User: The target is a TIGR02466 family protein from Alphaproteobacteria.

Target sequence: MAPSPPHVCVVAQQWDERMQALDGVRFGNLFGSPVLDHHWPESTGLNGQLREAILVHERASPGAALTNVGGWHSETGTLGFCGQAGKALVQRIMAMTNEATARLYADHDTPVAALDWTLSVWANVSRRGAFNKMHTHPGATWSGVYYVDSGDSDPAAEGTAIHLTDPCPTRSGSFFPALTASNILFKPTPGLMILFPSYMPHTVMPHNGDGARISIAFNVRKEPFP

Starting binder: MYFVVPTFSSKEKRDKFLEELEKELGEVKKEIVFLDDLIPSVIFSEKEDAEKLLRLLKRKFRILSSSSYKDKEDDFTIFLVRIA

The two are predicted to dock like this:
């Protein structure tokens, strides 16, 4: 059984000409937000190395206070403190960013030009009760997260997840609410990477496990910017 | 350190790449790490060797897009190439 993919807004052609009803009608979905999720295979070794490096760094650094409440946030920058494991993860981030961008351009029938990226990356360590306030990343193109450790989160409980919130609040409510999700959630699964537009509001729910939930968050910016 | 990260559309094209890599750069010191079944990352110490591979890709394959990332603090570069 595969998990349901996040909804990717594409123009769908469900009807063919032979149906005859409403000849010439066009159907499309507009103003969608591209979201990707991927479970990277072969992550156990990488995550072990990342976990060790992140926890050592946490003990040596007071961290930053941004959207995190009760957790630890490394200084925003590169994953230099992670050594070779950091370089391996940056390759995953760049590969996913490149794929997402290509799919976005293809969805708009537009050839993608050569692009250069800049990356801002940091680690989060969250223990029971720690969370991140709702926010966006207006200085970036893509934002995302990679999960190193679930922190023994209870898979049956609703906490701990990251929630992506519909950036268009006026569409929720009366317009077929069973079909228009206002939030999409992802539980912290080791090896899971999620990529979404920098305009996507997101909240990280309070951690509900006995271990440390460890994630690596990132912002990727295309150059030239915007 | 230099990473050349092609993404292929099929296993056939990936296998052709691995053959061409061994044929043309077999004597070059490198490591191959698969990020995904269709994404073999090729790791070089020298920029010149990474550029040889980039030129091989341009000659032997149809490139749909390319991008790059340079990490100034840890002194490494990633070249990403999507192959038709």

All structures and binding outcomes here are predictions from modelled interfaces, not measurements.

What happens with binder substitutions F3S, L35Q, F76K and R82Q?

Reply: Phe3, Leu35 and Phe76 together cover the target's Lys87, Val90 and Gln91, while Arg82 forms a salt bridge with its Glu99. The modelled interface deteriorates sharply, leaving no reliable pose. Losing three hydrophobic side chains and a charge pair at once may be too much.

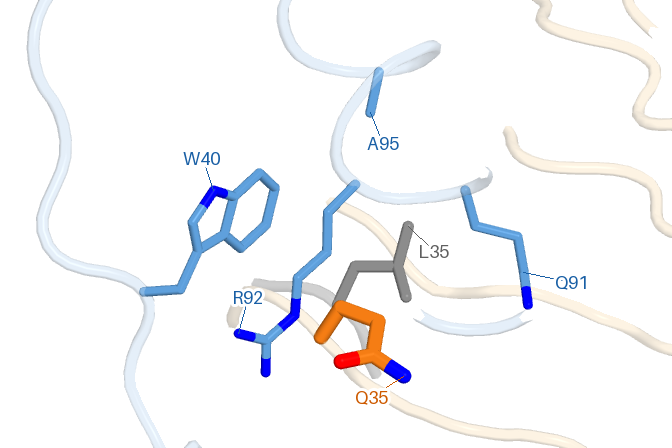
L35Q, superposed on the baseline pose near target Gln91, with the old side chain gray, the new one orange and target residues blue. In every panel, a dashed line is a polar contact in that particular model; only those that persist from model to model count as bonds in the text.

User: What about F3L, Y69V, D74E and I78V?

Reply: Tyr69 lies against target Val90, Met94, Thr118 and Leu119. Phe3 and Ile78 meet the target's Gln91, and Asp74 hydrogen-bonds to its Gly80 backbone. Again the modelled interface deteriorates badly, and the binder cannot be placed with confidence. Three side chains shrink, probably leaving hydrophobic surface uncovered.

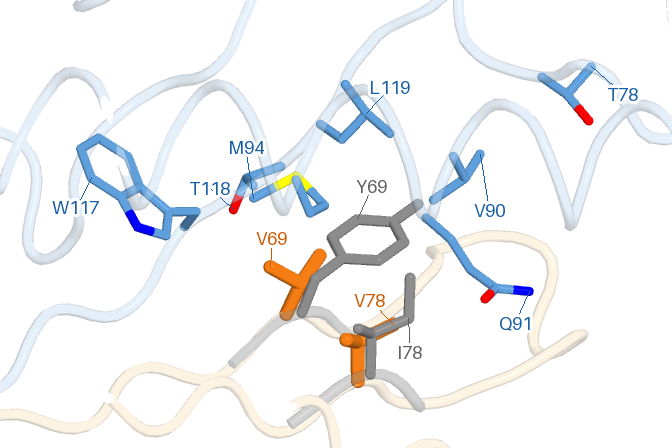
Y69V and I78V beside target Val90, Gln91 and Met94.

User: And M1F, F3Y, S66A and S68A?

Reply: Met1 and Phe3 touch target Lys87. Both serines pair through their backbones with the target's strand, and Ser68 also hydrogen-bonds to its Asp116. The result is a large deterioration in the modelled interface. Strand pairing survives, but the contacts with Lys87 from positions 1 and 3 vanish, as does the Asp116 bond. No single loss can be blamed.

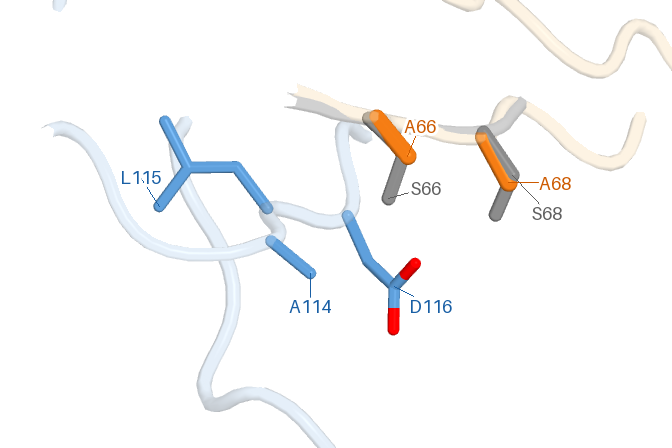
S66A and S68A beside target Ala114, Leu115 and Asp116.

User: How does the mutant with F3L, T7R, L64Y and Y69D fare?

Reply: Thr7 and Leu64 only graze target Glu99 and Val112, whereas Phe3 and Tyr69 rest against the target's helix. The modelled interface deteriorates severely, with no dependable pose. A charge in Tyr69's largely hydrophobic site is a plausible cause, though untested alone.

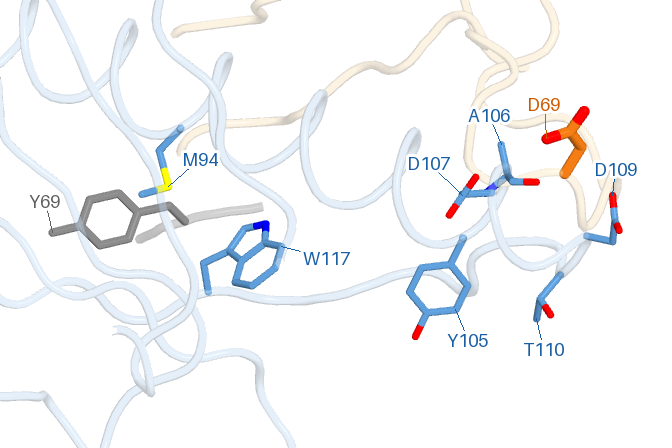
Y69D, superposed on the baseline pose, with target residues including Met94 and Trp117.

User: What does D71H do by itself?

Reply: Asp71 just brushes target Thr78. The modelled interface deteriorates. Histidine settles against Thr78 while binder Phe3 loses target Lys87, an exchange that does not clearly explain the result.

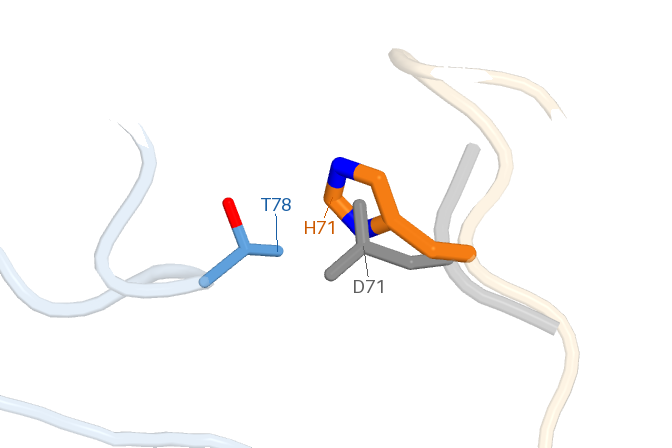
D71H beside target Thr78.

User: Suppose we combine S68D, E73R, F76L and L80I?

Reply: On the target, Ser68 bonds to Asp116, Glu73 touches Thr78, Phe76 covers Lys87 and Val90, and Leu80 meets Met94, Ala95 and Asn98. Here the modelled interface deteriorates greatly. The last three positions keep their partners, but Asp68 puts a negative charge beside Asp116, suggesting repulsion. Binder Ser67 also stops packing against target Leu115 and Trp117.

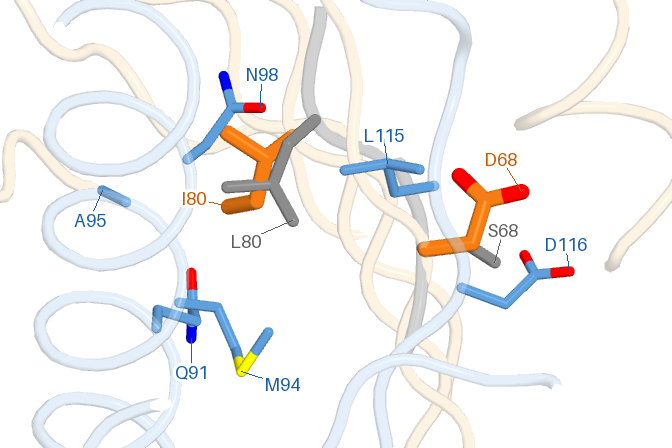
L80I and S68D with target Met94, Asn98 and Asp116.

User: And I78L alone?

Reply: Ile78 sits against target Val90 and Gln91. With leucine, the modelled interface deteriorates. The new side chain also reaches Met94, but binder Phe3 loses target Lys87 and Leu80 loses Asn98. Leucine's different branching may displace its neighbours.

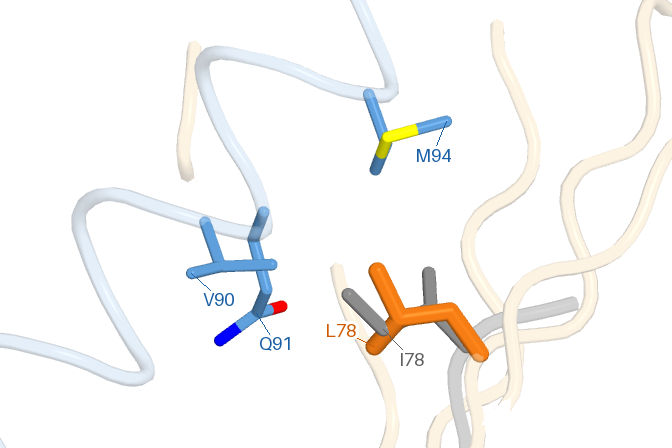
I78L beside target Val90, Gln91 and Met94.

User: What about Y69S with V81A?

Reply: Tyr69 spans four target residues, while Val81 scarcely reaches target Asn98. The modelled interface deteriorates. Ser69 keeps Met94 and bonds to the target's Trp117 backbone, but gives up Val90, Thr118 and Leu119, and Ala81 makes no lasting contact. One hydrogen bond probably cannot replace the ring's coverage.

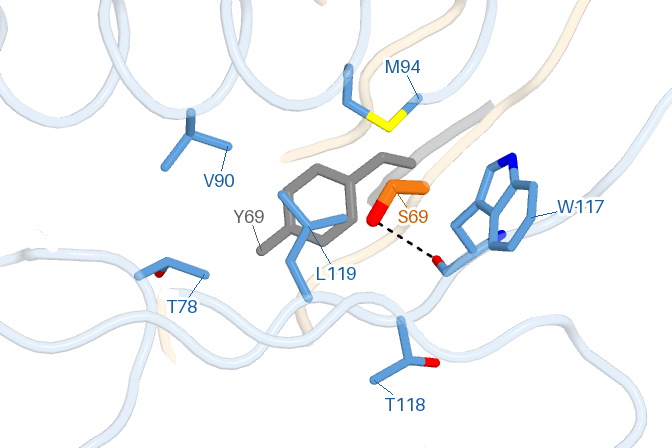
Y69S with target Val90, Met94, Trp117 and Leu119.

User: How does L80K do?

Reply: Leu80 contacts target Met94, Ala95 and Asn98. This mutant's modelled interface deteriorates. Lysine loses Met94, and binder Ser67 loses its hydrogen bond and packing with target Trp117. A long, charged side chain may fit poorly here.

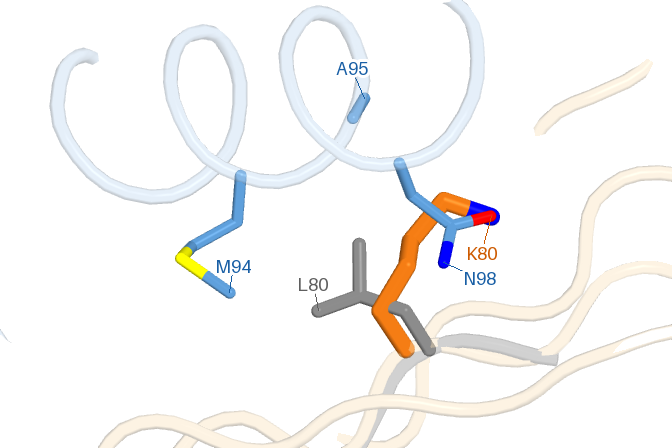
L80K beside target Met94, Ala95 and Asn98.

User: What about S66L with F76Y?

Reply: Ser66 pairs with the target's Leu115 backbone, and Phe76 covers its Lys87 and Val90. The modelled interface improves, making this mutant the baseline. Leu66 preserves the pairing, and Tyr76 keeps only Lys87. Binder Ile39 now meets target Trp40, and Ser65 bonds to target Asn98. A small shift in seating may explain the gain, but neither substitution is isolated.

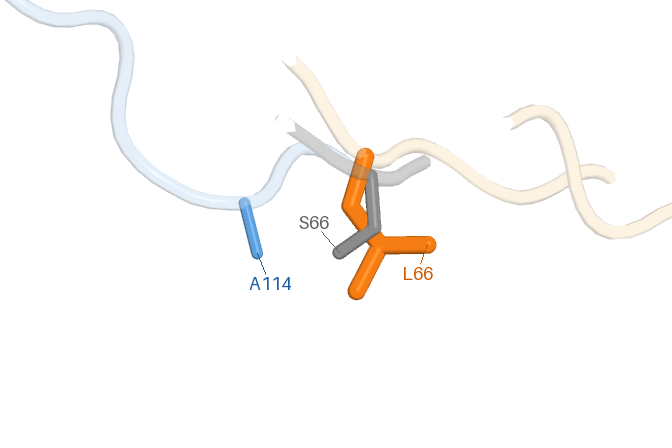
S66L beside target Ala114.

User: From there, what do L35V and L66T do?

Reply: Leu35 touches target Gln91, and Leu66 pairs with target Leu115. The modelled interface deteriorates markedly. Val35 adds the target's Trp40 and Arg92, and Thr66 stays paired, but hydrogen bonds from Ser65 to target Asn98 and Ser67 to target Trp117 disappear. Those central bonds may outweigh extra contacts at the edge.

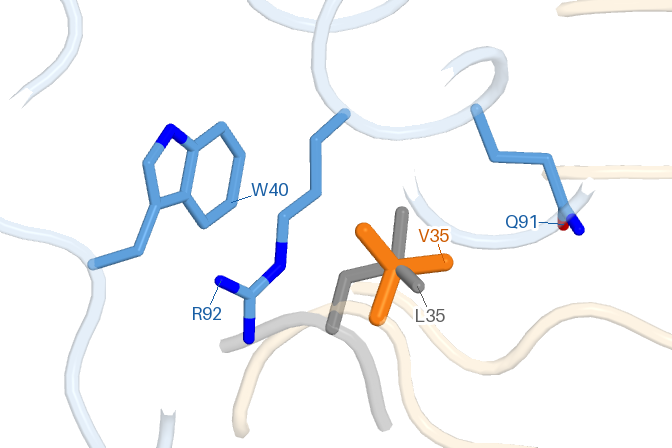
L35V beside target Trp40, Gln91 and Arg92.

User: And F3Y, L35F, D36N and L66Q?

Reply: Phe3 and Leu35 meet target Gln91, Asp36 touches target Pro41, and Leu66 pairs with the target's strand. A steep deterioration in the modelled interface follows. All those contacts persist, Phe35 adds target Trp40 and Arg92, and Gln66 adds Ala114, so the contacts do not explain it.

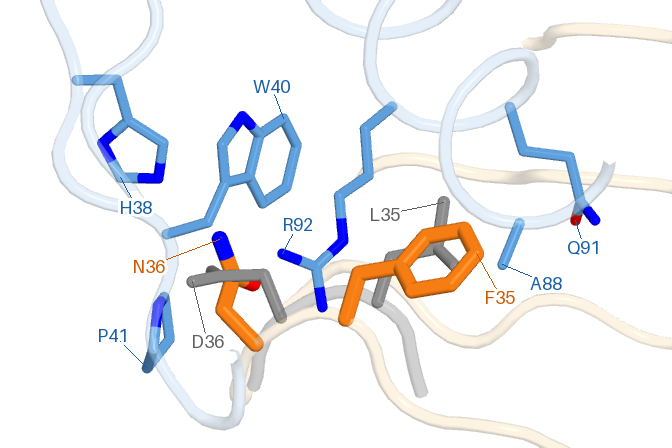
L35F and D36N with target Trp40, Pro41, Gln91 and Arg92.

User: What does L80S do?

Reply: Leu80 still lies against target Met94, Ala95 and Asn98. With serine, the modelled interface improves, and this becomes the baseline. Ser80 and Ser65 gain backbone-involving hydrogen bonds with Asn98, Ser67 packs against it, and Ile78 reaches Met94. Unlike leucine or lysine, a small residue may let the binder's sheet settle closer to the helix.

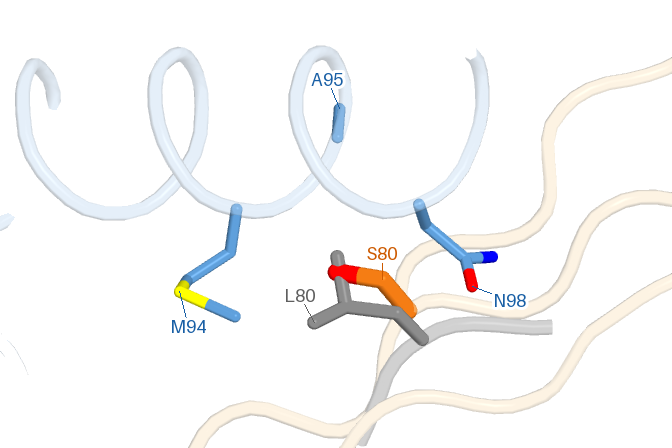
L80S beside target Met94, Ala95 and Asn98.

User: How about S65G, S68I, E73V and D74E?

Reply: Ser65 touches target Asn98 and Ala102, and Ser68 pairs with target Leu115 and Trp117. Glu73 and Asp74 only skim the target near Thr78 and Gly80. The modelled interface improves, so all four carry forward. Gly65 and Ile68 retain the backbone bonds, Val73 meets Thr78, Glu74 meets Gly80, and Leu66's backbone gains a bond to Asn98. Isoleucine's preference for strands may help, though the credit cannot be divided.

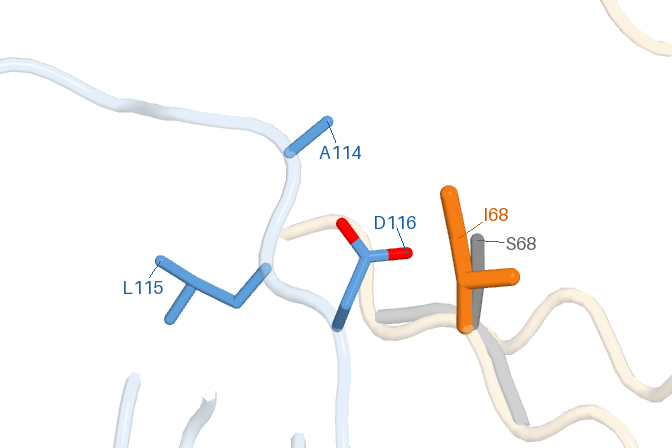
S68I beside target Ala114, Leu115 and Asp116.

User: What happens with S67V, V73Q, Y76F and R82Y?

Reply: Ser67 hydrogen-bonds to target Asn98 and Trp117, Val73 and Tyr76 touch target Thr78 and Lys87, and Arg82 pairs with target Glu99. The modelled interface deteriorates. Gln73 gains a bond to Thr78 and Phe76 keeps Lys87, but Val67 and Tyr82 offer only packing. Losing the hydroxyl's bonds and the salt bridge is the likely cost.

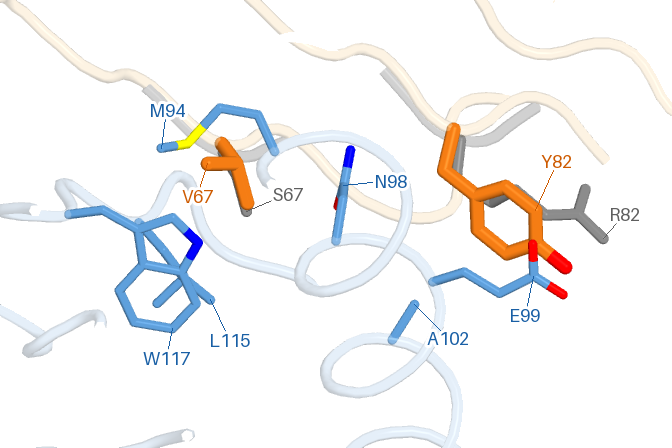
S67V and R82Y with target Asn98, Glu99 and Trp117.

User: And Y69W with Y76N?

Reply: Tyr69 still fills the site around target Val90 and Met94, and Tyr76 rests on target Lys87. The modelled interface deteriorates drastically, and no trustworthy pose emerges. Tryptophan may be too bulky, or asparagine may cover too little.

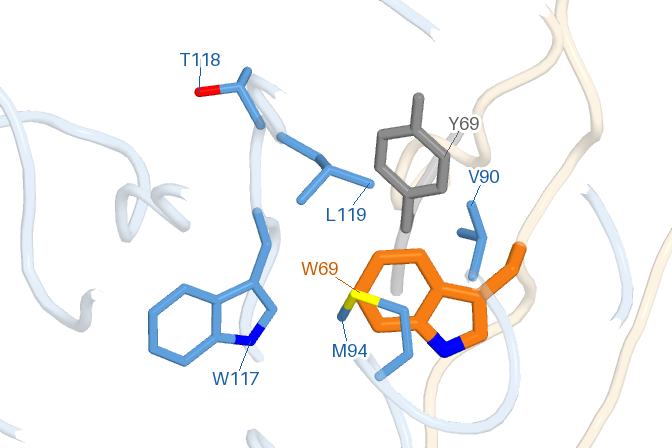
Y69W, superposed on the baseline pose, with target Val90, Met94 and Leu119.

User: Which design is best overall?

Reply: The baseline carrying S65G, S66L, S68I, E73V, D74E, F76Y and L80S. Its interface is confidently modelled and greatly improved over the start.

Final binder: MYFVVPTFSSKEKRDKFLEELEKELGEVKKEIVFLDDLIPSVIFSEKEDAEKLLRLLKRKFRILGLSIYKDKVEDYTIFSVRIA

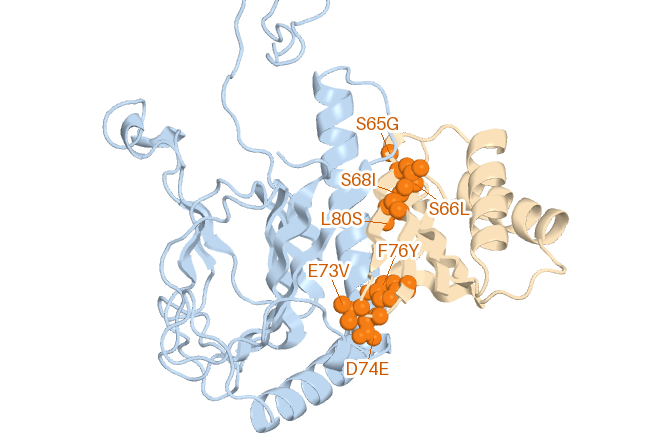
The final complex, with the target pale blue, the binder pale orange and changed side chains as orange spheres.

User: What does this target want from a binder?

Reply: The predictions favor a strand whose positions 66 and 68 pair with the target's Leu115 and Trp117 backbone, here leucine and isoleucine. Target Asn98 is a hydrogen-bonding hub, best served by Ser67, the nearby backbone and a small residue at 80. Tyr69 and Ile78 cover target Val90 and Met94, Phe3 and Leu35 meet its Gln91, an aromatic at 76 rests on its Lys87, and Arg82 complements its Glu99.

The predictions disfavor lysine at 80, leucine at 78 and histidine at 71. Evidence from combined substitutions also argues against replacing Tyr69, removing Ser67's hydroxyl or placing an acid beside target Asp116. Extra contacts at the edge seem a poor trade for the central hydrogen bonds.